A tryptophan lies among the strands of the lipoprotein carrier LolA from the canis group, facing the second helix of a 63-residue minibinder. The structures and outcomes that follow all come from computation, so they are plausible predictions that no measurement has confirmed.

The LolA target: MKTKIAYIYFFIVYFVSIHAYSTETIKEELLSYFSAIHSFKAEFVQTSSANNDIQHGMVFMKKPGLLKWDYYPPTPASIIMHGRTISYYDKELEEYSYSIINNPIINLLSSDIKDIKDIIFLNTSTTDSKKVITIQDQKTALLADIIFNTNPITIVGLNIASPDSITYIKFYNIQNNITIKDTEFKHSTSYYN

The starting binder: MDKYVKAFLDAVADAASRYGGSDNFLGLLIVPAVIAVGFNILQRARRAEDDDDDDSRRHRRRR

Predicted complex (target, then binder):
Amino acid sequence: MKTKIAYIYFFIVYFVSIHAYSTETIKEELLSYFSAIHSFKAEFVQTSSANNDIQHGMVFMKKPGLLKWDYYPPTPASIIMHGRTISYYDKELEEYSYSIINNPIINLLSSDIKDIKDIIFLNTSTTDSKKVITIQDQKTALLADIIFNTNPITIVGLNIASPDSITYIKFYNIQNNITIKDTEFKHSTSYYN
Amino acid sequence: MDKYVKAFLDAVADAASRYGGSDNFLGLLIVPAVIAVGFNILQRARRAEDDDDDDSRRHRRRR
Repeated sequence: MKTKIAYIYFFIVYFVSIHAYSTETIKEELLSYFSAIHSFKAEFVQTSSANNDIQHGMVFMKKPGLLKWDYYPPTPASIIMHGRTISYYDKELEEYSYSIINNPIINLLSSDIKDIKDIIFLNTSTTDSKKVITIQDQKTALLADIIFNTNPITIVGLNIASPDSITYIKFYNIQNNITIKDTEFKHSTSYYN
Repeated sequence: MDKYVKAFLDAVADAASRYGGSDNFLGLLIVPAVIAVGFNILQRARRAEDDDDDDSRRHRRRR
């Protein structure tokens, strides 16, 4: 009777199942978190390993397809995604530039769950107050740390590895699922609005 | 349009086209990531061009 071999296979299947369940649970929690965010407002601080510059400002997001990154002095600028347009406003030069997003409606209709298949989960680190999930996008090889507070789980930062540097983003005064008017995602035509 | 600003905006637009805007998981990560990294690169490139303009003032006399 090969009873010892059966116990060994049982333990191997059991350990493999535990690891697969843990990874799948983390994916489902991450998808659930981002799918539940329909608007997002936060202050941010951005630094880079490439220099000593500190950049900061405000980020606004509203589904579908509305995003604003508003940088404060000393490099005051706004980047706005609205419809099929990405626009850049340099507040010191008072100059607009823009580019066109090809096929954004198709991407807006896509399921979030399908897109996560292209993400490799490289590492997870959890302490009492922080959770860090390290991912790689298979298509771009982009590496990112997604940083959460725990209790409740809340995104508080991103670390983004590019070929020559790491960009660190920290979020403050985070507000999820608040009312944001669509006019927030338009460049102002009035100085005192 | 400044060639660095154009490259920056085209990179953001490409990310939005490939990964979706704010409506899905990859769009919520990749588009902000490209904005953040790209804006830092844009500001560094503008400083480097400013230094070159100081040197190139002598070359403008060649007319």

Each round edits the parent, the best binder so far.

## Round 1: F39I and R47L

Do F39I and R47L together improve binding, or are they a liability? They are a predicted liability, and the parent stays. In the binder's second helix, F39 lies against the target's Q55, Y71, T75, A77 and Y88. Of these, isoleucine keeps only the tyrosines, while adding I79. Binder R47 also gives up its salt bridge to target D53, so either edit could be responsible.

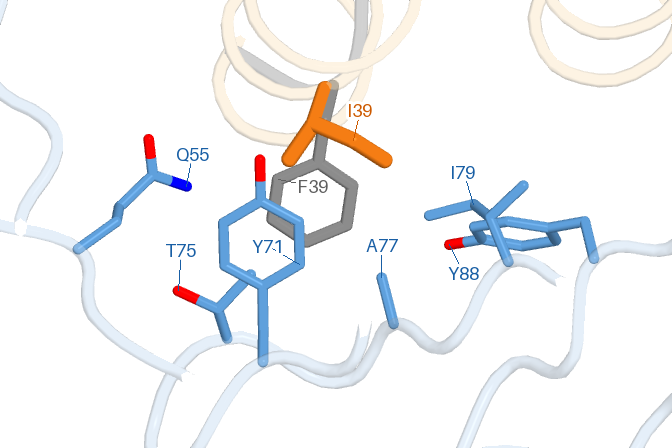
F39I, with the old side chain gray, the new one orange, and target residues including Y71, I79 and Y88 blue. The close-ups each come from a single predicted structure, whose polar contacts are dashed; the text follows the consensus of the predictions, so the two can differ.

## Round 2: F25M

Does F25M favour binding or disfavour it? Neither, the prediction suggests, so we leave it behind. Near the start of the second helix, methionine retains the ring's contacts with target L30, L31 and F34 and adds I116. One hydrophobic side chain apparently substitutes for another.

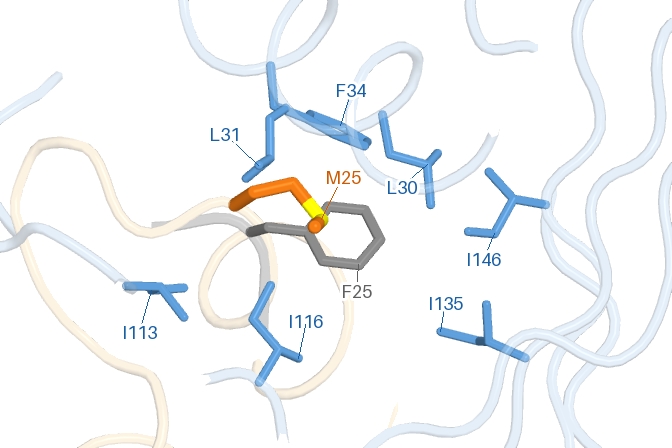
F25M beside target L30, L31, F34 and I116.

## Round 3: A33M

With A33M, is binding tightened or loosened? Tightened, by the look of the model, and this becomes the parent. Alanine at this second-helix position touches only target I160, whereas methionine also reaches L142, A144, I146 and L158. Its long, flexible side chain probably fills hydrophobic space against those strands.

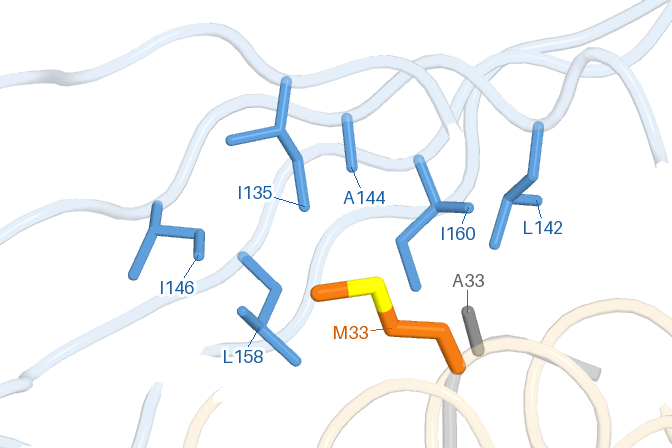
A33M among target L142, A144, I146, L158 and I160.

## Round 4: F25L and R44A

Are F25L and R44A an improvement or a liability? A large liability, as computed, and both are dropped. In the current parent, binder F25 meets target F34, I37, F40 and M61, but leucine meets only L31. Farther along the helix, losing R44 removes a salt bridge to target D164 and contact with A50. We cannot divide the blame between them.

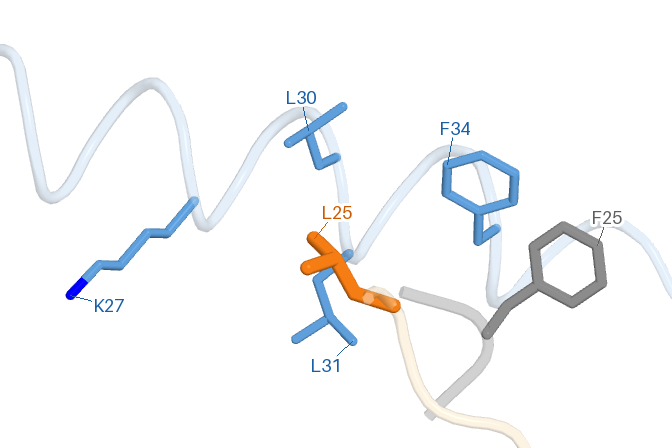
F25L near target L31 and F34, with the old binder laid onto the new pose.

## Round 5: G20M and N40Y

Do G20M and N40Y favour binding or disfavour it? Neither, it seems from the model, and the parent stands. In the binder's connecting loop, M20 preserves a backbone hydrogen bond to target G65 and adds packing there and against M81 and I101. Binder Y40 rests on target S48, which the asparagine only grazes. Extra contact need not mean a better design.

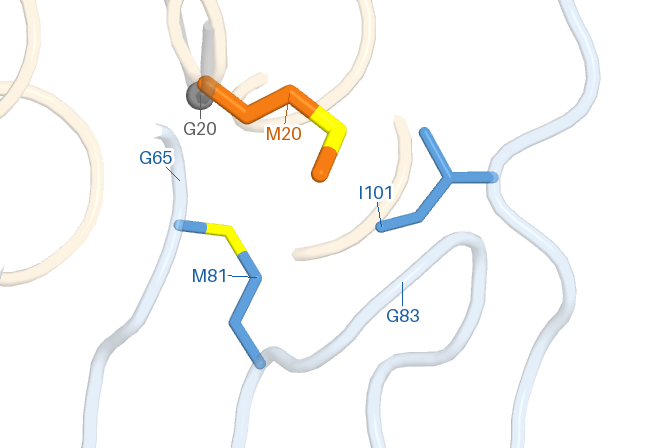
G20M with target G65, M81 and I101.

## Round 6: G21Q and P32A

With G21Q and P32A, is binding tightened or loosened? It is predicted to tighten, and both edits carry forward. The binder's loop residue 21 only brushes the target, before and after. Binder P32 touches target M61, L67 and the tryptophan W69, while alanine keeps just W69.

These contacts do not explain the gain. Replacing proline may relieve helix strain, and replacing glycine may steady the loop, but neither edit is tested alone.

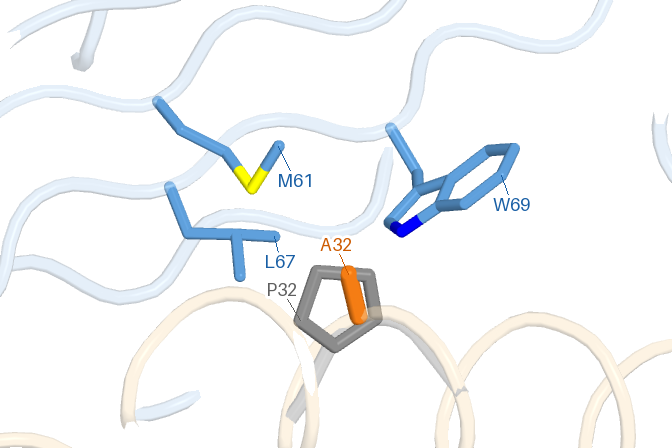
P32A facing target M61, L67 and W69.

## Round 7: R47H

Does R47H improve binding, or is it a liability? Neither; it is computed to be neutral and is not kept. Histidine abandons the salt bridge to target D53 and finds no lasting partner. That bridge therefore looks dispensable, which casts suspicion on F39I in round 1, although the parent there is different.

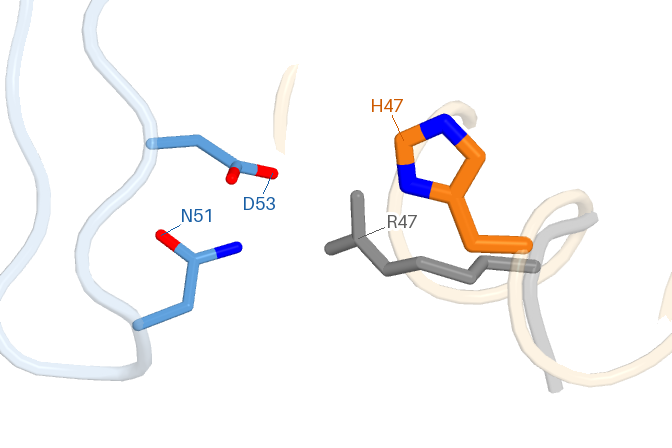
R47H near target N51 and D53.

## Round 8: L29F

Does L29F favour binding or disfavour it? Neither in the model, so leucine stays. At this second-helix position, phenylalanine holds on to target F34 and I155 and trades I146 and L158 for F40, M61 and F171. One set of hydrophobic contacts seems about as useful as the other.

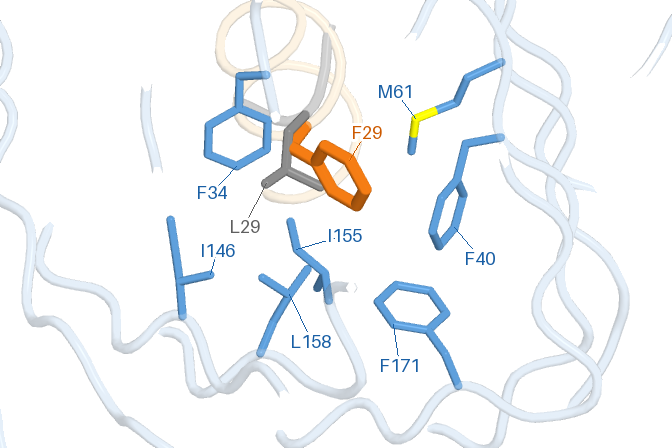
L29F among target F34, F40, M61, I155 and F171.

## Round 9: V5I

With V5I, is binding tightened or loosened? Seemingly neither, as modelled, and the parent is unchanged. Valine and isoleucine both lean on target Y88 from the binder's first helix, and the extra carbon finds no new partner.

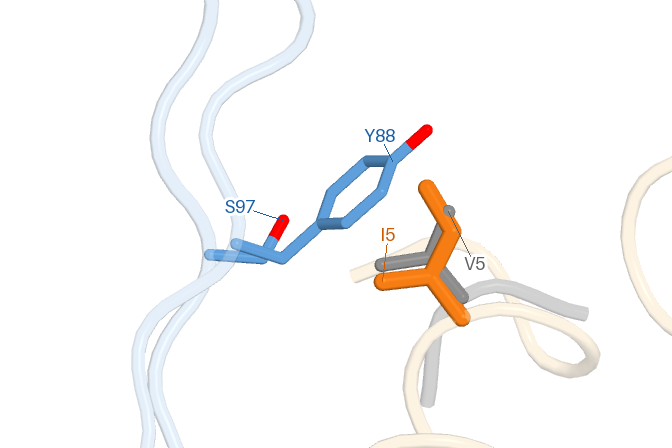
V5I beside target Y88 and S97.

## Round 10: F25A

Does F25A improve binding, or is it a liability? It is predicted to be neutral, and we keep the parent. Binder F25 now makes a backbone hydrogen bond to target F34 and spreads across F34, I37, H38, S39, F40, M61 and K63. Alanine retains only the packing against F34 and I37.

New contacts nearby may compensate, including a hydrogen bond from binder N24 to the backbone of target L31. For all its neighbours, the ring appears replaceable.

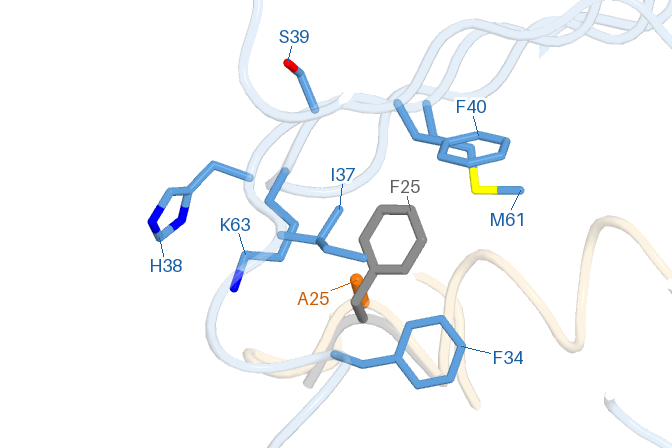
F25A with target F34, I37, F40, M61 and K63.

## Round 11: A32G

Does A32G favour binding or disfavour it? Neither, by the computation, so alanine remains. Alanine sits against target W69, while glycine merely skims W69 and L67. That packing seems to matter little, unless gains elsewhere, such as binder I30 against target L142, offset its loss.

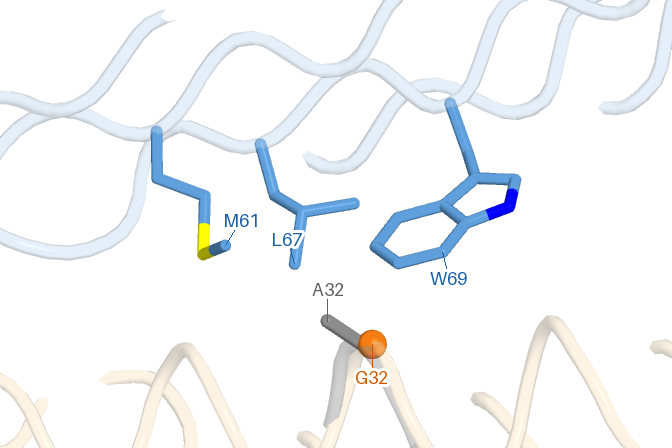
A32G facing target L67 and W69.

## Round 12: F39Y

With F39Y, is binding tightened or loosened? Neither is expected, and the edit is set aside. Tyrosine preserves the ring's contacts with target Q55, Y71, A77 and Y88, and replaces packing against T75 with hydrogen bonds. These may only repay the cost of taking the hydroxyl out of water.

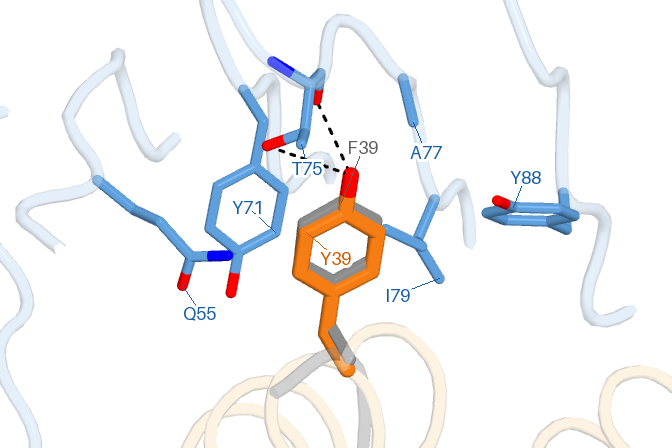
F39Y among target Q55, Y71, T75, A77 and Y88.

## Round 13: A13S and D52A

Do A13S and D52A improve binding, or are they a liability? The pair is modelled as neutral, and neither is retained. In the first helix, serine turns alanine's glancing contact into a hydrogen bond to the backbone of target I100, while binder L9 loses touch with target Y88. Binder residue 52 has no stable target partner in either form.

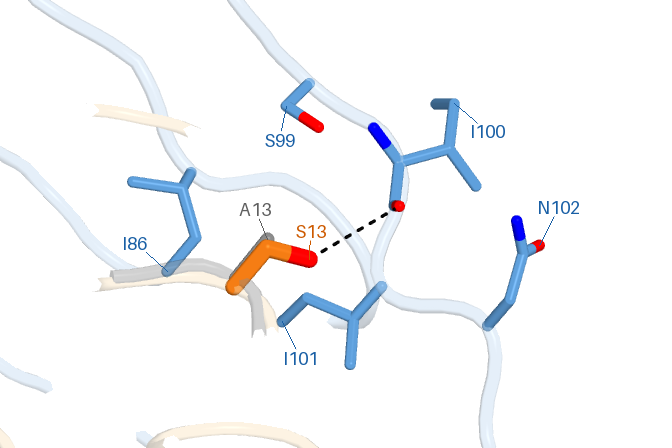
A13S near target S99, I100 and I101.

## Round 14: F25P

Does F25P favour binding or disfavour it? It disfavours predicted binding, so the parent stays. Proline touches target F34, S35 and I116, but loses the ring's other contacts and the backbone hydrogen bond to F34. Binder D23 also loses its backbone bond to target K63.

Since alanine is tolerated without the ring or the F34 bond, those losses alone are a poor explanation. More likely, proline's rigid backbone disturbs the junction of loop and helix.

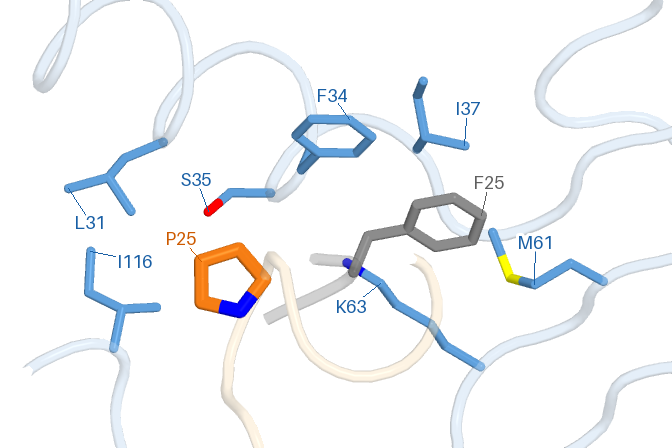
F25P with target F34, S35, K63 and I116.

## Round 15: M33H and F39S

With M33H and F39S, is binding tightened or loosened? Greatly loosened, by the look of the prediction, and both are discarded. Binder H33 keeps target L158 and I160 but loses A144 and I146. Binder S39 forms hydrogen bonds to target Q46 and Y71, yet of the ring's packing partners only Y71 remains. Polar side chains probably suit these sites poorly, though their separate costs are unknown.

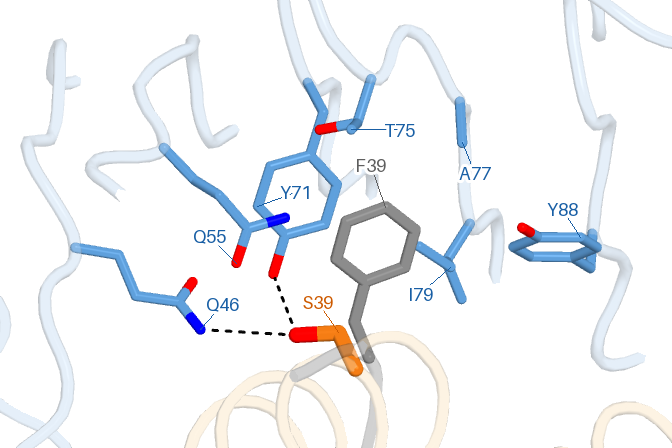
F39S among target Q46, Y71, A77 and Y88.

## What LolA wants from a binder

The best design comes from round 6. It carries G21Q, P32A and A33M and is predicted to bind far better than the start.

Its sequence: MDKYVKAFLDAVADAASRYGQSDNFLGLLIVAMVIAVGFNILQRARRAEDDDDDDSRRHRRRR

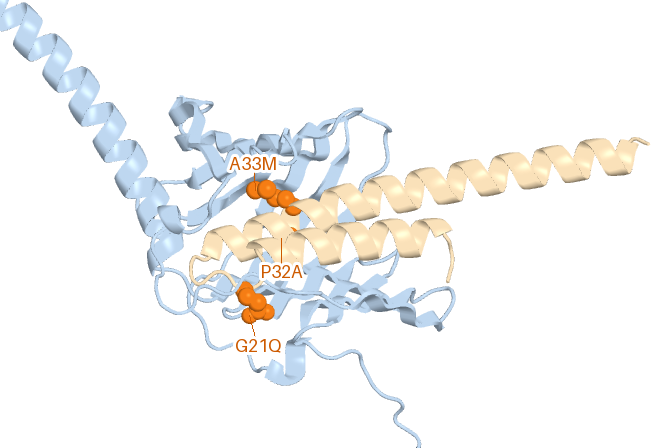
The final complex, with the target pale blue, the binder pale orange, and the side chains changed by G21Q, P32A and A33M as orange spheres.

The predictions favour a hydrophobic second helix laid against LolA's strands. The clearest preference is for a long nonpolar side chain at binder position 33, reaching target A144, I146, L158 and I160. Position 39 appears to want an aromatic ring, phenylalanine or tyrosine, beside target Y71 and Y88. Position 29 accepts leucine or phenylalanine, and position 25 accepts phenylalanine, methionine or alanine. Opposite target W69, alanine or glycine serves at position 32, with glutamine at 21.

The binder's first helix adds nonpolar contacts through V5, F8, L9 and V12, of which only V5 is varied. Among the binder's salt bridges, the one from R47 looks optional, while the one from R44 is prudent to keep because its loss is never tested alone.

The predictions argue against proline at 25, against making 33 and 39 polar together, and against the pairs F25L with R44A and F39I with R47L. They give no clear reward for added hydrogen bonds at 13 or 39.